User: What surface does this nanobody cover on its target, an HPr family phosphocarrier protein from Lachnospiraceae?

Target sequence: MERFYHKIQSGVGLHARPASMLVQQTQKYDSRISIEYGSKFVNAKSIMSVFSLAAGQGAEICIVIEGNDEKKAAEELKEFCHKNI

Starting nanobody: EVQLVESGGGLVQAGGSLRLSCAASGSTSNTYIMGWYRQAPGKQRVVVASISRDGLTVYSNSVKGRFTISRDNAKNTVYLQMNSLKPEDTAVYYCWLLTRDFTEYWGQGTQVTVSS

Here is the predicted structure of the unmutated complex.
Amino acid sequence: MERFYHKIQSGVGLHARPASMLVQQTQKYDSRISIEYGSKFVNAKSIMSVFSLAAGQGAEICIVIEGNDEKKAAEELKEFCHKNI
Amino acid sequence: EVQLVESGGGLVQAGGSLRLSCAASGSTSNTYIMGWYRQAPGKQRVVVASISRDGLTVYSNSVKGRFTISRDNAKNTVYLQMNSLKPEDTAVYYCWLLTRDFTEYWGQGTQVTVSS
Repeated sequence: MERFYHKIQSGVGLHARPASMLVQQTQKYDSRISIEYGSKFVNAKSIMSVFSLAAGQGAEICIVIEGNDEKKAAEELKEFCHKNI
Repeated sequence: EVQLVESGGGLVQAGGSLRLSCAASGSTSNTYIMGWYRQAPGKQRVVVASISRDGLTVYSNSVKGRFTISRDNAKNTVYLQMNSLKPEDTAVYYCWLLTRDFTEYWGQGTQVTVSS
């Protein structure tokens, strides 16, 4: 299991283009990928689930990755989030 | 290619109602999620509501219980029924559409002004 934190930089938060880009990226990996925010824990491969987080600019989310490619996914998702969300 | 045309904006007194419409035209068979965003003067564009093709909805906390998003898949149109309007709802409202291949489209926006 891999975990990392990310602070949302996008002005629209985890909605619209930033959210669709994140969902598209998470779908590249075989691992289960989830986002924790507040008391919510949602599937990061489902765009409507990601929307339901209501994570705005400045929100600190936790990405949780569990599966055969979890180390590769965590490494690539850390860089992706830093550059794009 | 998809084009989005919004309508229904205008001036309304606080406590009043408006209904926004957004019609999608062009290559609409691949539409997945439609939604509404708004941008108040000097503020960032934020989500109001989203609806999937299957009818799942998500609302921002500021509009829950007052606004209702709906869609007519046959007409490729999304609606926003806005009730109990407040001055803080004053913004440009943008229609948003996401296709199943993750291509997004925006409307040009429609002004909603709520006077006290």

Reply: It covers a largely helical face, where the target's Ile47, Met48 and Phe51 form a hydrophobic patch and Arg17, Ser20, Val23 and Gln24 offer a more polar stretch. It also reaches a target loop carrying Gly11, Val12, His15 and Ala16. All structures and outcomes here come from computed models of the interface, not from measurements. Numbering runs sequentially along each chain and follows no antibody scheme.

User: For the first trial, rate Tyr32Pro/Phe102Ile in the binder as positive, negative or null for affinity.

Reply: Strongly negative, by prediction. In the starting design, Tyr32 in CDR1 grazes target Ile47, while Phe102 in CDR3 lies against target Ser20, Val23 and Gln24. The variant cannot be placed reliably. Proline may distort CDR1 and isoleucine may cover less surface, but their effects are not separated. The starting design remains the running best.

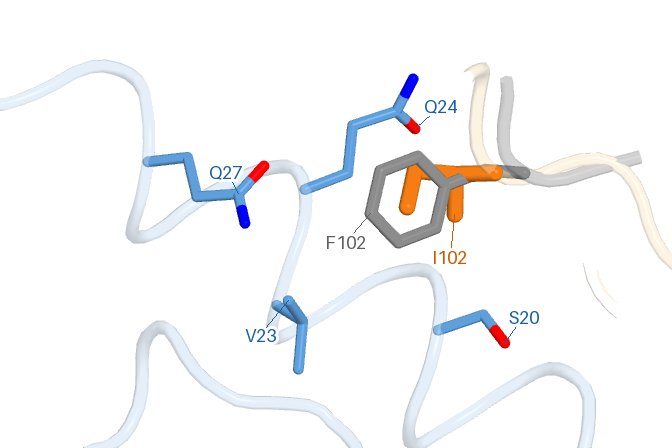
Phe102Ile near target Ser20, Val23, Gln24 and Gln27, with the old side chain gray, the new one orange and target residues blue. The close-ups each come from a single predicted structure, whose polar contacts are dashed; the discussion ignores those that don't recur across predictions.

User: What would you expect from Leu98Tyr/Phe102Tyr?

Reply: Expect much weaker binding. Both original CDR3 residues rest on target Ser20, with Phe102 extending to Val23 and Gln24. No dependable arrangement emerges with the tyrosines, perhaps because their extra bulk and hydroxyls crowd this helix. Neither is kept.

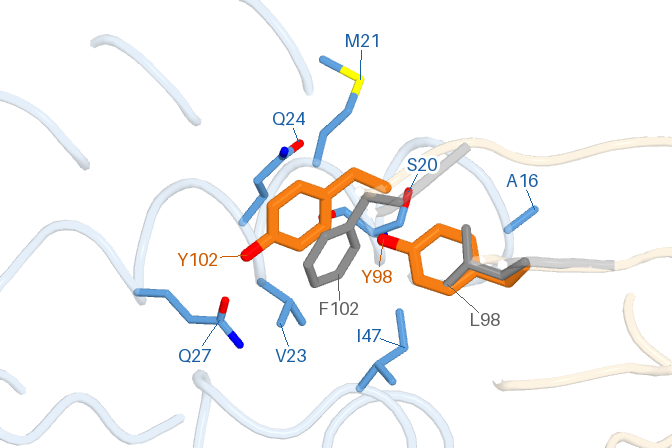
Leu98Tyr/Phe102Tyr overlaid on the earlier pose, near target Ser20, Val23 and Gln24.

User: Does Ile33Trp enhance binding?

Reply: No, predicted binding falls sharply, so it is dropped. Ile33 in CDR1 sits against target Ile47 and Met48, whereas the tryptophan variant has no clear placement. The patch is hydrophobic, but an indole ring may need more room than it offers.

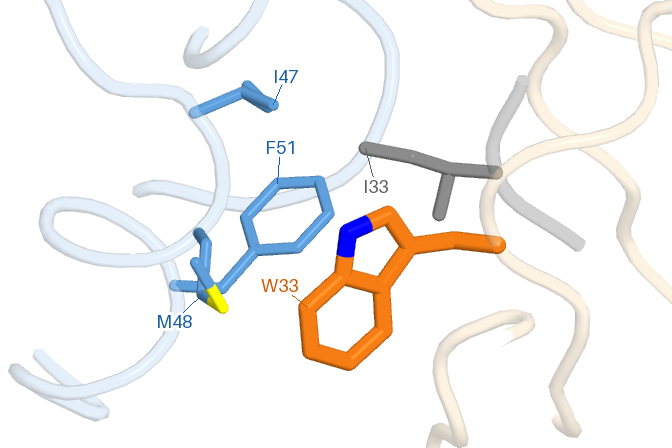
Ile33Trp beside target Ile47, Met48 and Phe51.

User: How would you rate Glu104Tyr for affinity?

Reply: Very negative, the prediction says. Glu104 in CDR3 leans on target Arg17 and hydrogen-bonds to its backbone. The variant's contacts are uncertain, but replacing an acid with a bulky neutral ring plausibly sacrifices attraction to the arginine. Glutamate stays.

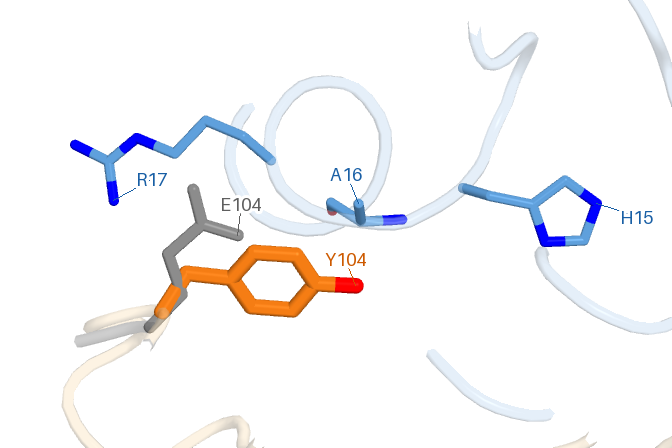
Glu104Tyr superimposed on the earlier pose, with target His15, Ala16 and Arg17.

User: What should happen with Leu56Trp/Thr57Val?

Reply: Expect a large loss of binding. These CDR2 positions only brush target Met48 beforehand, and the variant finds no convincing fit. Such light contacts do not explain the size of the loss. The pair is discarded.

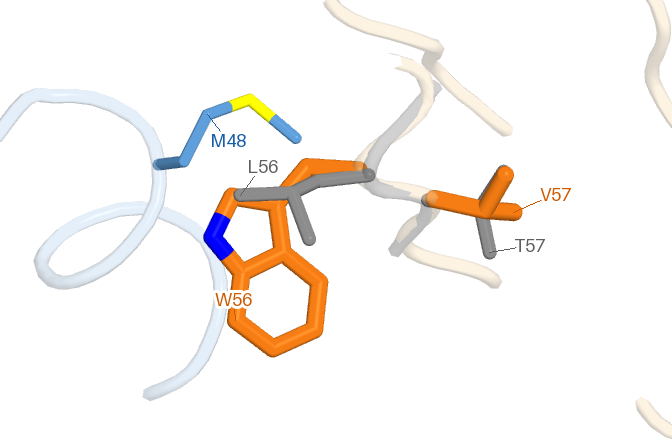
Leu56Trp/Thr57Val laid over the earlier pose, near target Met48.

User: Does Leu56Tyr/Phe102Met improve binding?

Reply: No, it is predicted to reduce binding greatly, and the running best is unchanged. Binder Leu56 hardly reaches target Met48, but Phe102 covers target Ser20, Val23 and Gln24. A flexible methionine may replace that flat ring poorly, although the new placement is unresolved and either substitution could be responsible.

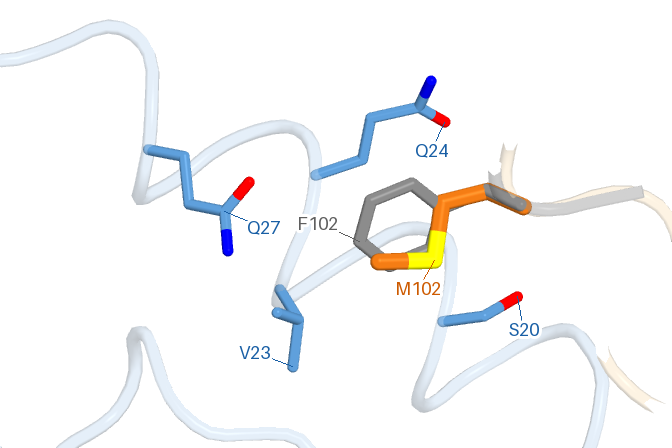
Phe102Met on the earlier pose, with target Ser20, Val23, Gln24 and Gln27.

User: Is Trp96Val positive, negative or null?

Reply: Null, most likely, as computed binding is about the same. Trp96 in CDR3 spans target Ala16 and Phe51. The much smaller valine makes no persistent contact, and the binder sits differently on the target. The tie therefore does not show that tryptophan is dispensable in the original arrangement. Trp96 is retained.

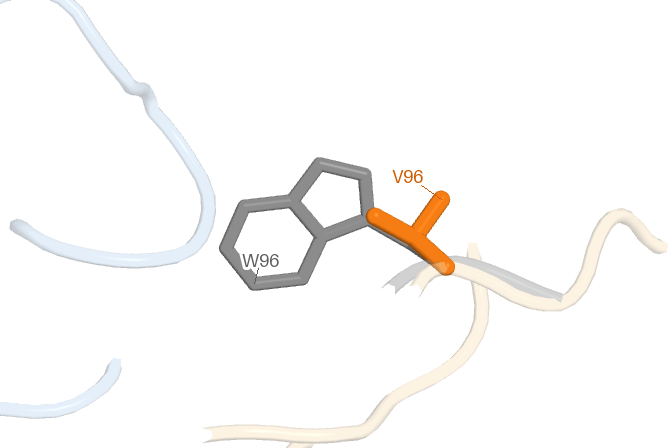
Trp96Val with the old binder laid onto the new pose and no target residue close enough to draw.

User: What would you expect if Ile33Tyr were applied?

Reply: Expect far weaker binding. Isoleucine's fit against target Ile47 and Met48 gives way to a complex that cannot be modelled with confidence. As with tryptophan, the likely difficulty is a large ring in a small space, and the substitution is not kept.

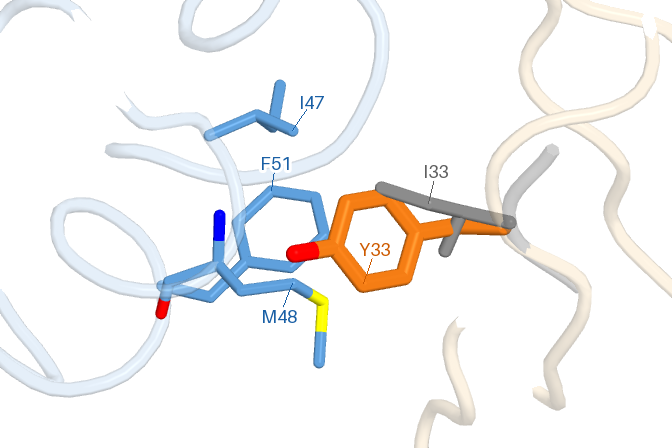
Ile33Tyr overlaid on the earlier pose, beside target Ile47, Met48 and Phe51.

User: Does Ile33Val enhance binding?

Reply: Yes, predicted binding improves, and this becomes the running best. Valine keeps the contact with target Met48 and gives up the one with Ile47. It is still branched and hydrophobic, but one carbon smaller. Taken with the aromatic variants, this suggests a tight site where less bulk lets the binder settle more comfortably.

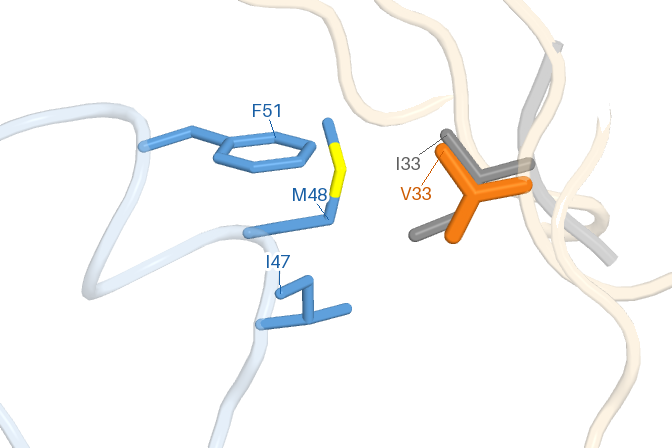
Ile33Val next to target Ile47, Met48 and Phe51.

User: On that background, rate Val58Trp.

Reply: Strongly negative in the model. Val58 in CDR2 nestles against the target's Met48, Phe51 and Ser52. With tryptophan, the binder has no well-defined position, probably because the ring overfills a space suited to a compact side chain. Valine stays.

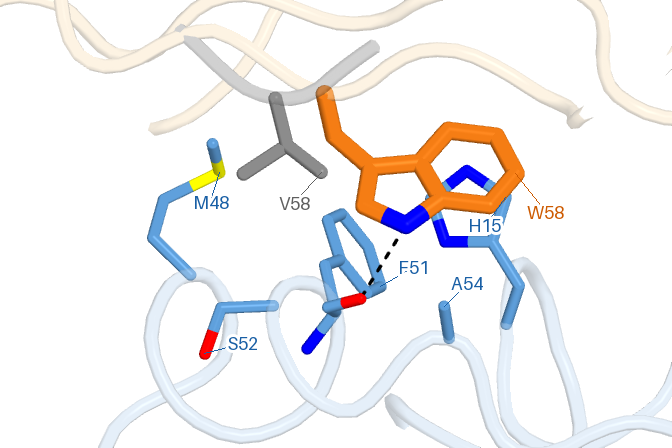
Val58Trp among target His15, Met48, Phe51 and Ser52.

User: What do you expect of Ser50Thr/Leu56Ile?

Reply: Expect weaker binding. In CDR2, Thr50 meets target Phe51 as serine does, and Ile56 rests on target Met48, which leucine only skims. The contacts do not account for the decline, and they show that added contact need not mean a better design. Neither substitution carries forward.

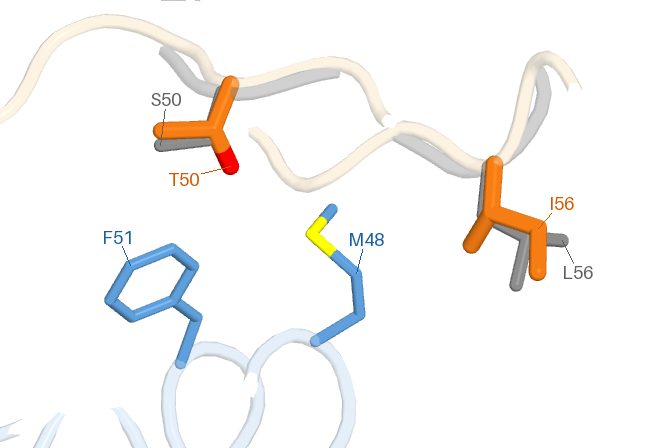
Ser50Thr/Leu56Ile with target Met48 and Phe51.

User: Does Phe102Ile on its own strengthen binding?

Reply: No, computed binding is much weaker. In the running best, the ring stretches across target Ser20, Val23, Gln24 and Gln27. Isoleucine keeps only Ser20 and Gln24, and the binder's framework Tyr37 also loses touch with target Val12. The ring's breadth seems to matter for covering this helix and perhaps for seating the whole binder, so it is retained.

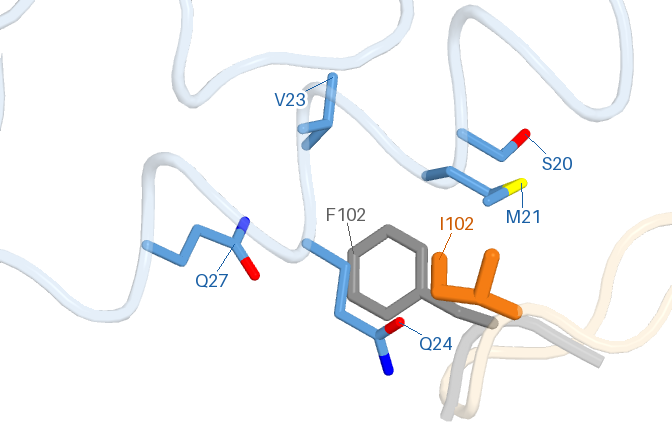
Phe102Ile alongside target Ser20, Val23, Gln24 and Gln27.

User: How does Asp101Pro rate?

Reply: Heavily negative, by prediction. Asp101 in CDR3 makes only glancing contact with target Gln24, yet the proline variant lacks a reliable fit. Proline restricts the backbone and might displace the neighbouring Phe102, though that is an inference. Aspartate remains.

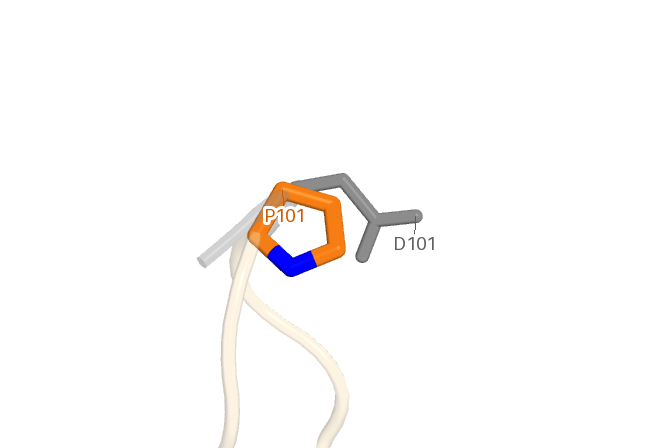
Asp101Pro, with no target residue near enough to be drawn.

User: What would you expect from Tyr32Phe?

Reply: Expect much weaker binding. In the running best, Tyr32 lies against target Ile47, and phenylalanine does too, but binder Tyr37 loses its contact with target Val12. Only a hydroxyl is removed, so it may help hold CDR1 or orient the binder; the local contact offers no explanation. Tyrosine is kept.

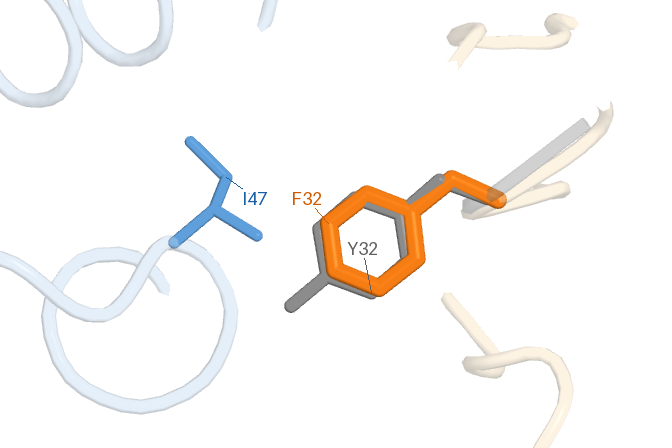
Tyr32Phe beside target Ile47.

User: Does Ser50Asp/Val58Thr enhance binding?

Reply: No, modelled binding drops steeply, and the pair is set aside. Binder Ser50 touches target Phe51, while Val58 meets target Met48, Phe51 and Ser52. The variant's placement is uncertain. Burying a charge and a new hydroxyl against this greasy patch is probably costly, though neither is examined alone.

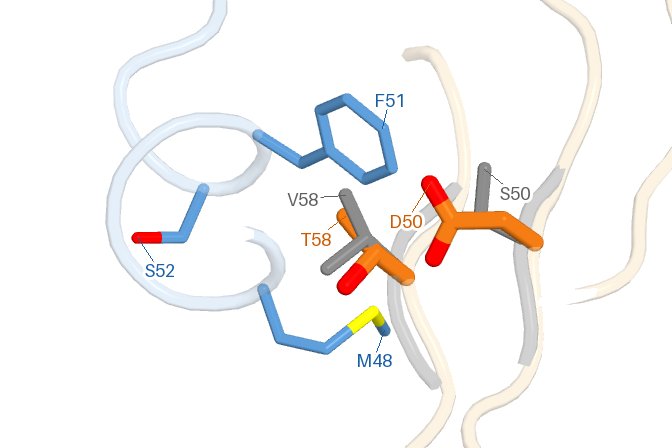
Ser50Asp/Val58Thr superimposed on the earlier pose, with target Met48, Phe51 and Ser52.

User: Rate Ser50Thr/Glu104Ala for affinity.

Reply: The prediction is very negative. In the running best, Ser50 contacts target Phe51 and Glu104 lies along target Arg17, but the variant yields no trustworthy arrangement. Losing the acid may hurt, as with Glu104Tyr, although threonine also appears in an earlier unfavourable pair. Both substitutions are dropped.

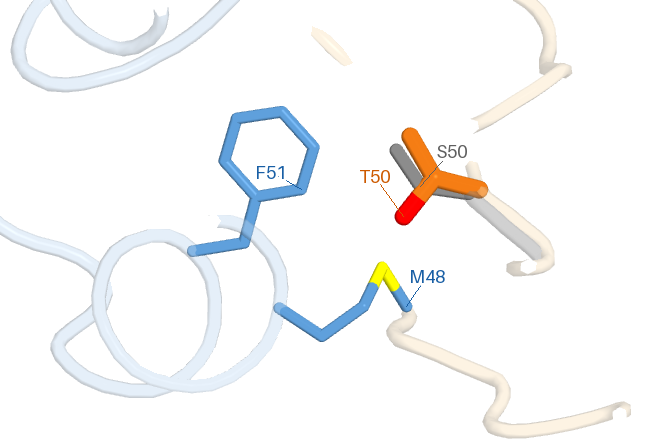
Ser50Thr on the earlier pose, near target Met48 and Phe51.

User: What would you expect with Ser50Ile/Glu104Asp?

Reply: Expect stronger binding. Ile50 keeps the contact with target Phe51 and adds Met48, although binder Val58 no longer reaches that methionine. Asp104 forms a salt bridge with target Arg17, where glutamate merely rests against it. Fuller hydrophobic cover and a better-placed charge could both contribute, and neither can be credited alone. The pair joins Val33 in the running best.

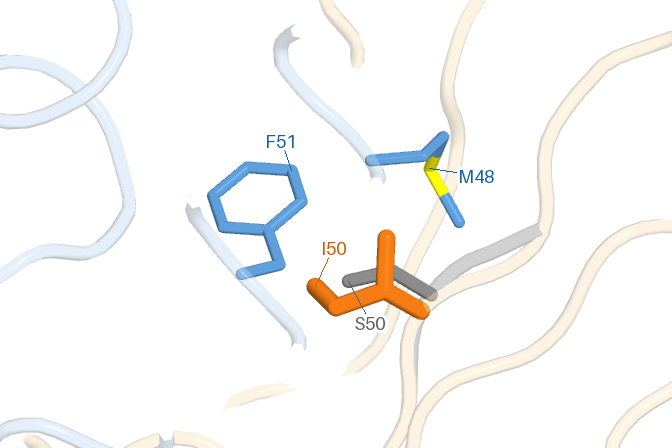
Ser50Ile with target Met48 and Phe51.

User: Does Ile50Met/Leu98Ser improve on that?

Reply: No, predicted binding is far weaker, so neither is adopted. Ile50 covers target Met48 and Phe51, and Leu98 sits on target Ser20; the variant cannot be positioned with any certainty. Methionine may fit less snugly, serine may leave a gap under CDR3, or both.

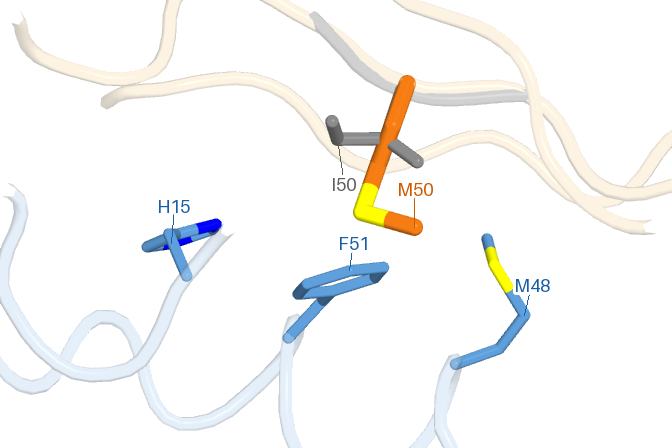
Ile50Met laid over the earlier pose, with target His15, Met48 and Phe51.

User: Is Leu56Thr positive, negative or null?

Reply: Null, most likely, with little change in predicted binding. Threonine settles against target Met48, which leucine scarcely reaches. As with Ile56, closer contact here brings no evident gain, and the running best keeps leucine.

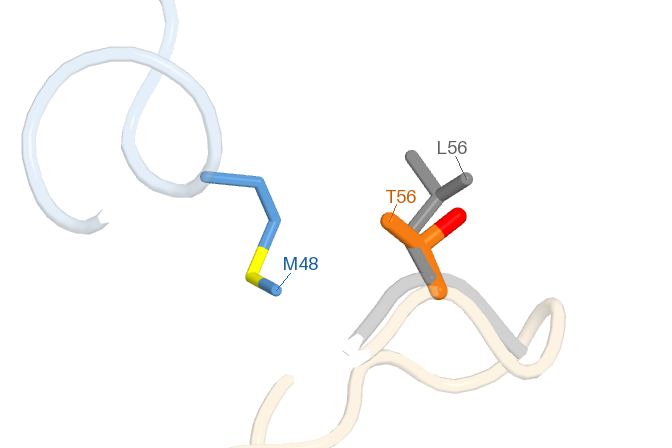
Leu56Thr near target Met48.

User: Which design is best overall?

Reply: The one carrying Ile33Val/Ser50Ile/Glu104Asp. It is predicted to bind far better than the start, and its interface is modelled with confidence.

Final sequence: EVQLVESGGGLVQAGGSLRLSCAASGSTSNTYVMGWYRQAPGKQRVVVAIISRDGLTVYSNSVKGRFTISRDNAKNTVYLQMNSLKPEDTAVYYCWLLTRDFTDYWGQGTQVTVSS

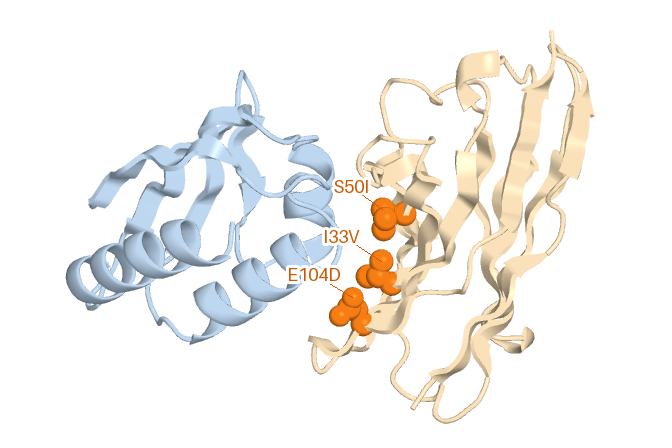
The whole final complex, with the target pale blue, the binder pale orange and the Ile33Val/Ser50Ile/Glu104Asp side chains as orange spheres.

User: What does this target want from a binder?

Reply: The predictions favor compact, branched hydrophobic side chains over the target's Met48 and Phe51, supplied by binder Val33, Ile50 and Val58. Beside them, binder Ser52 touches Met48, and Tyr32, with its hydroxyl intact, rests on target Ile47. In CDR3 they favor a broad phenylalanine at 102 across target Ser20, Val23, Gln24 and Gln27, and an acid at 104 facing target Arg17. The support for Asp104 and Ile50 applies to them as a pair.

The best design also keeps Leu98 on target Ser20 and Trp96 on target Ala16 and Phe51. Its framework residues Tyr37, Gln44, Val47 and Trp106 hold the target loop, with Tyr37 hydrogen-bonding to the backbone of Ala16, though no trial varies them.

The predictions argue against large rings at binder positions 33 and 58, isoleucine at 102, phenylalanine at 32, proline at 101 and removal of the acid at 104. Less directly, from a paired substitution, they also discourage adding charge or polarity against the target's hydrophobic patch.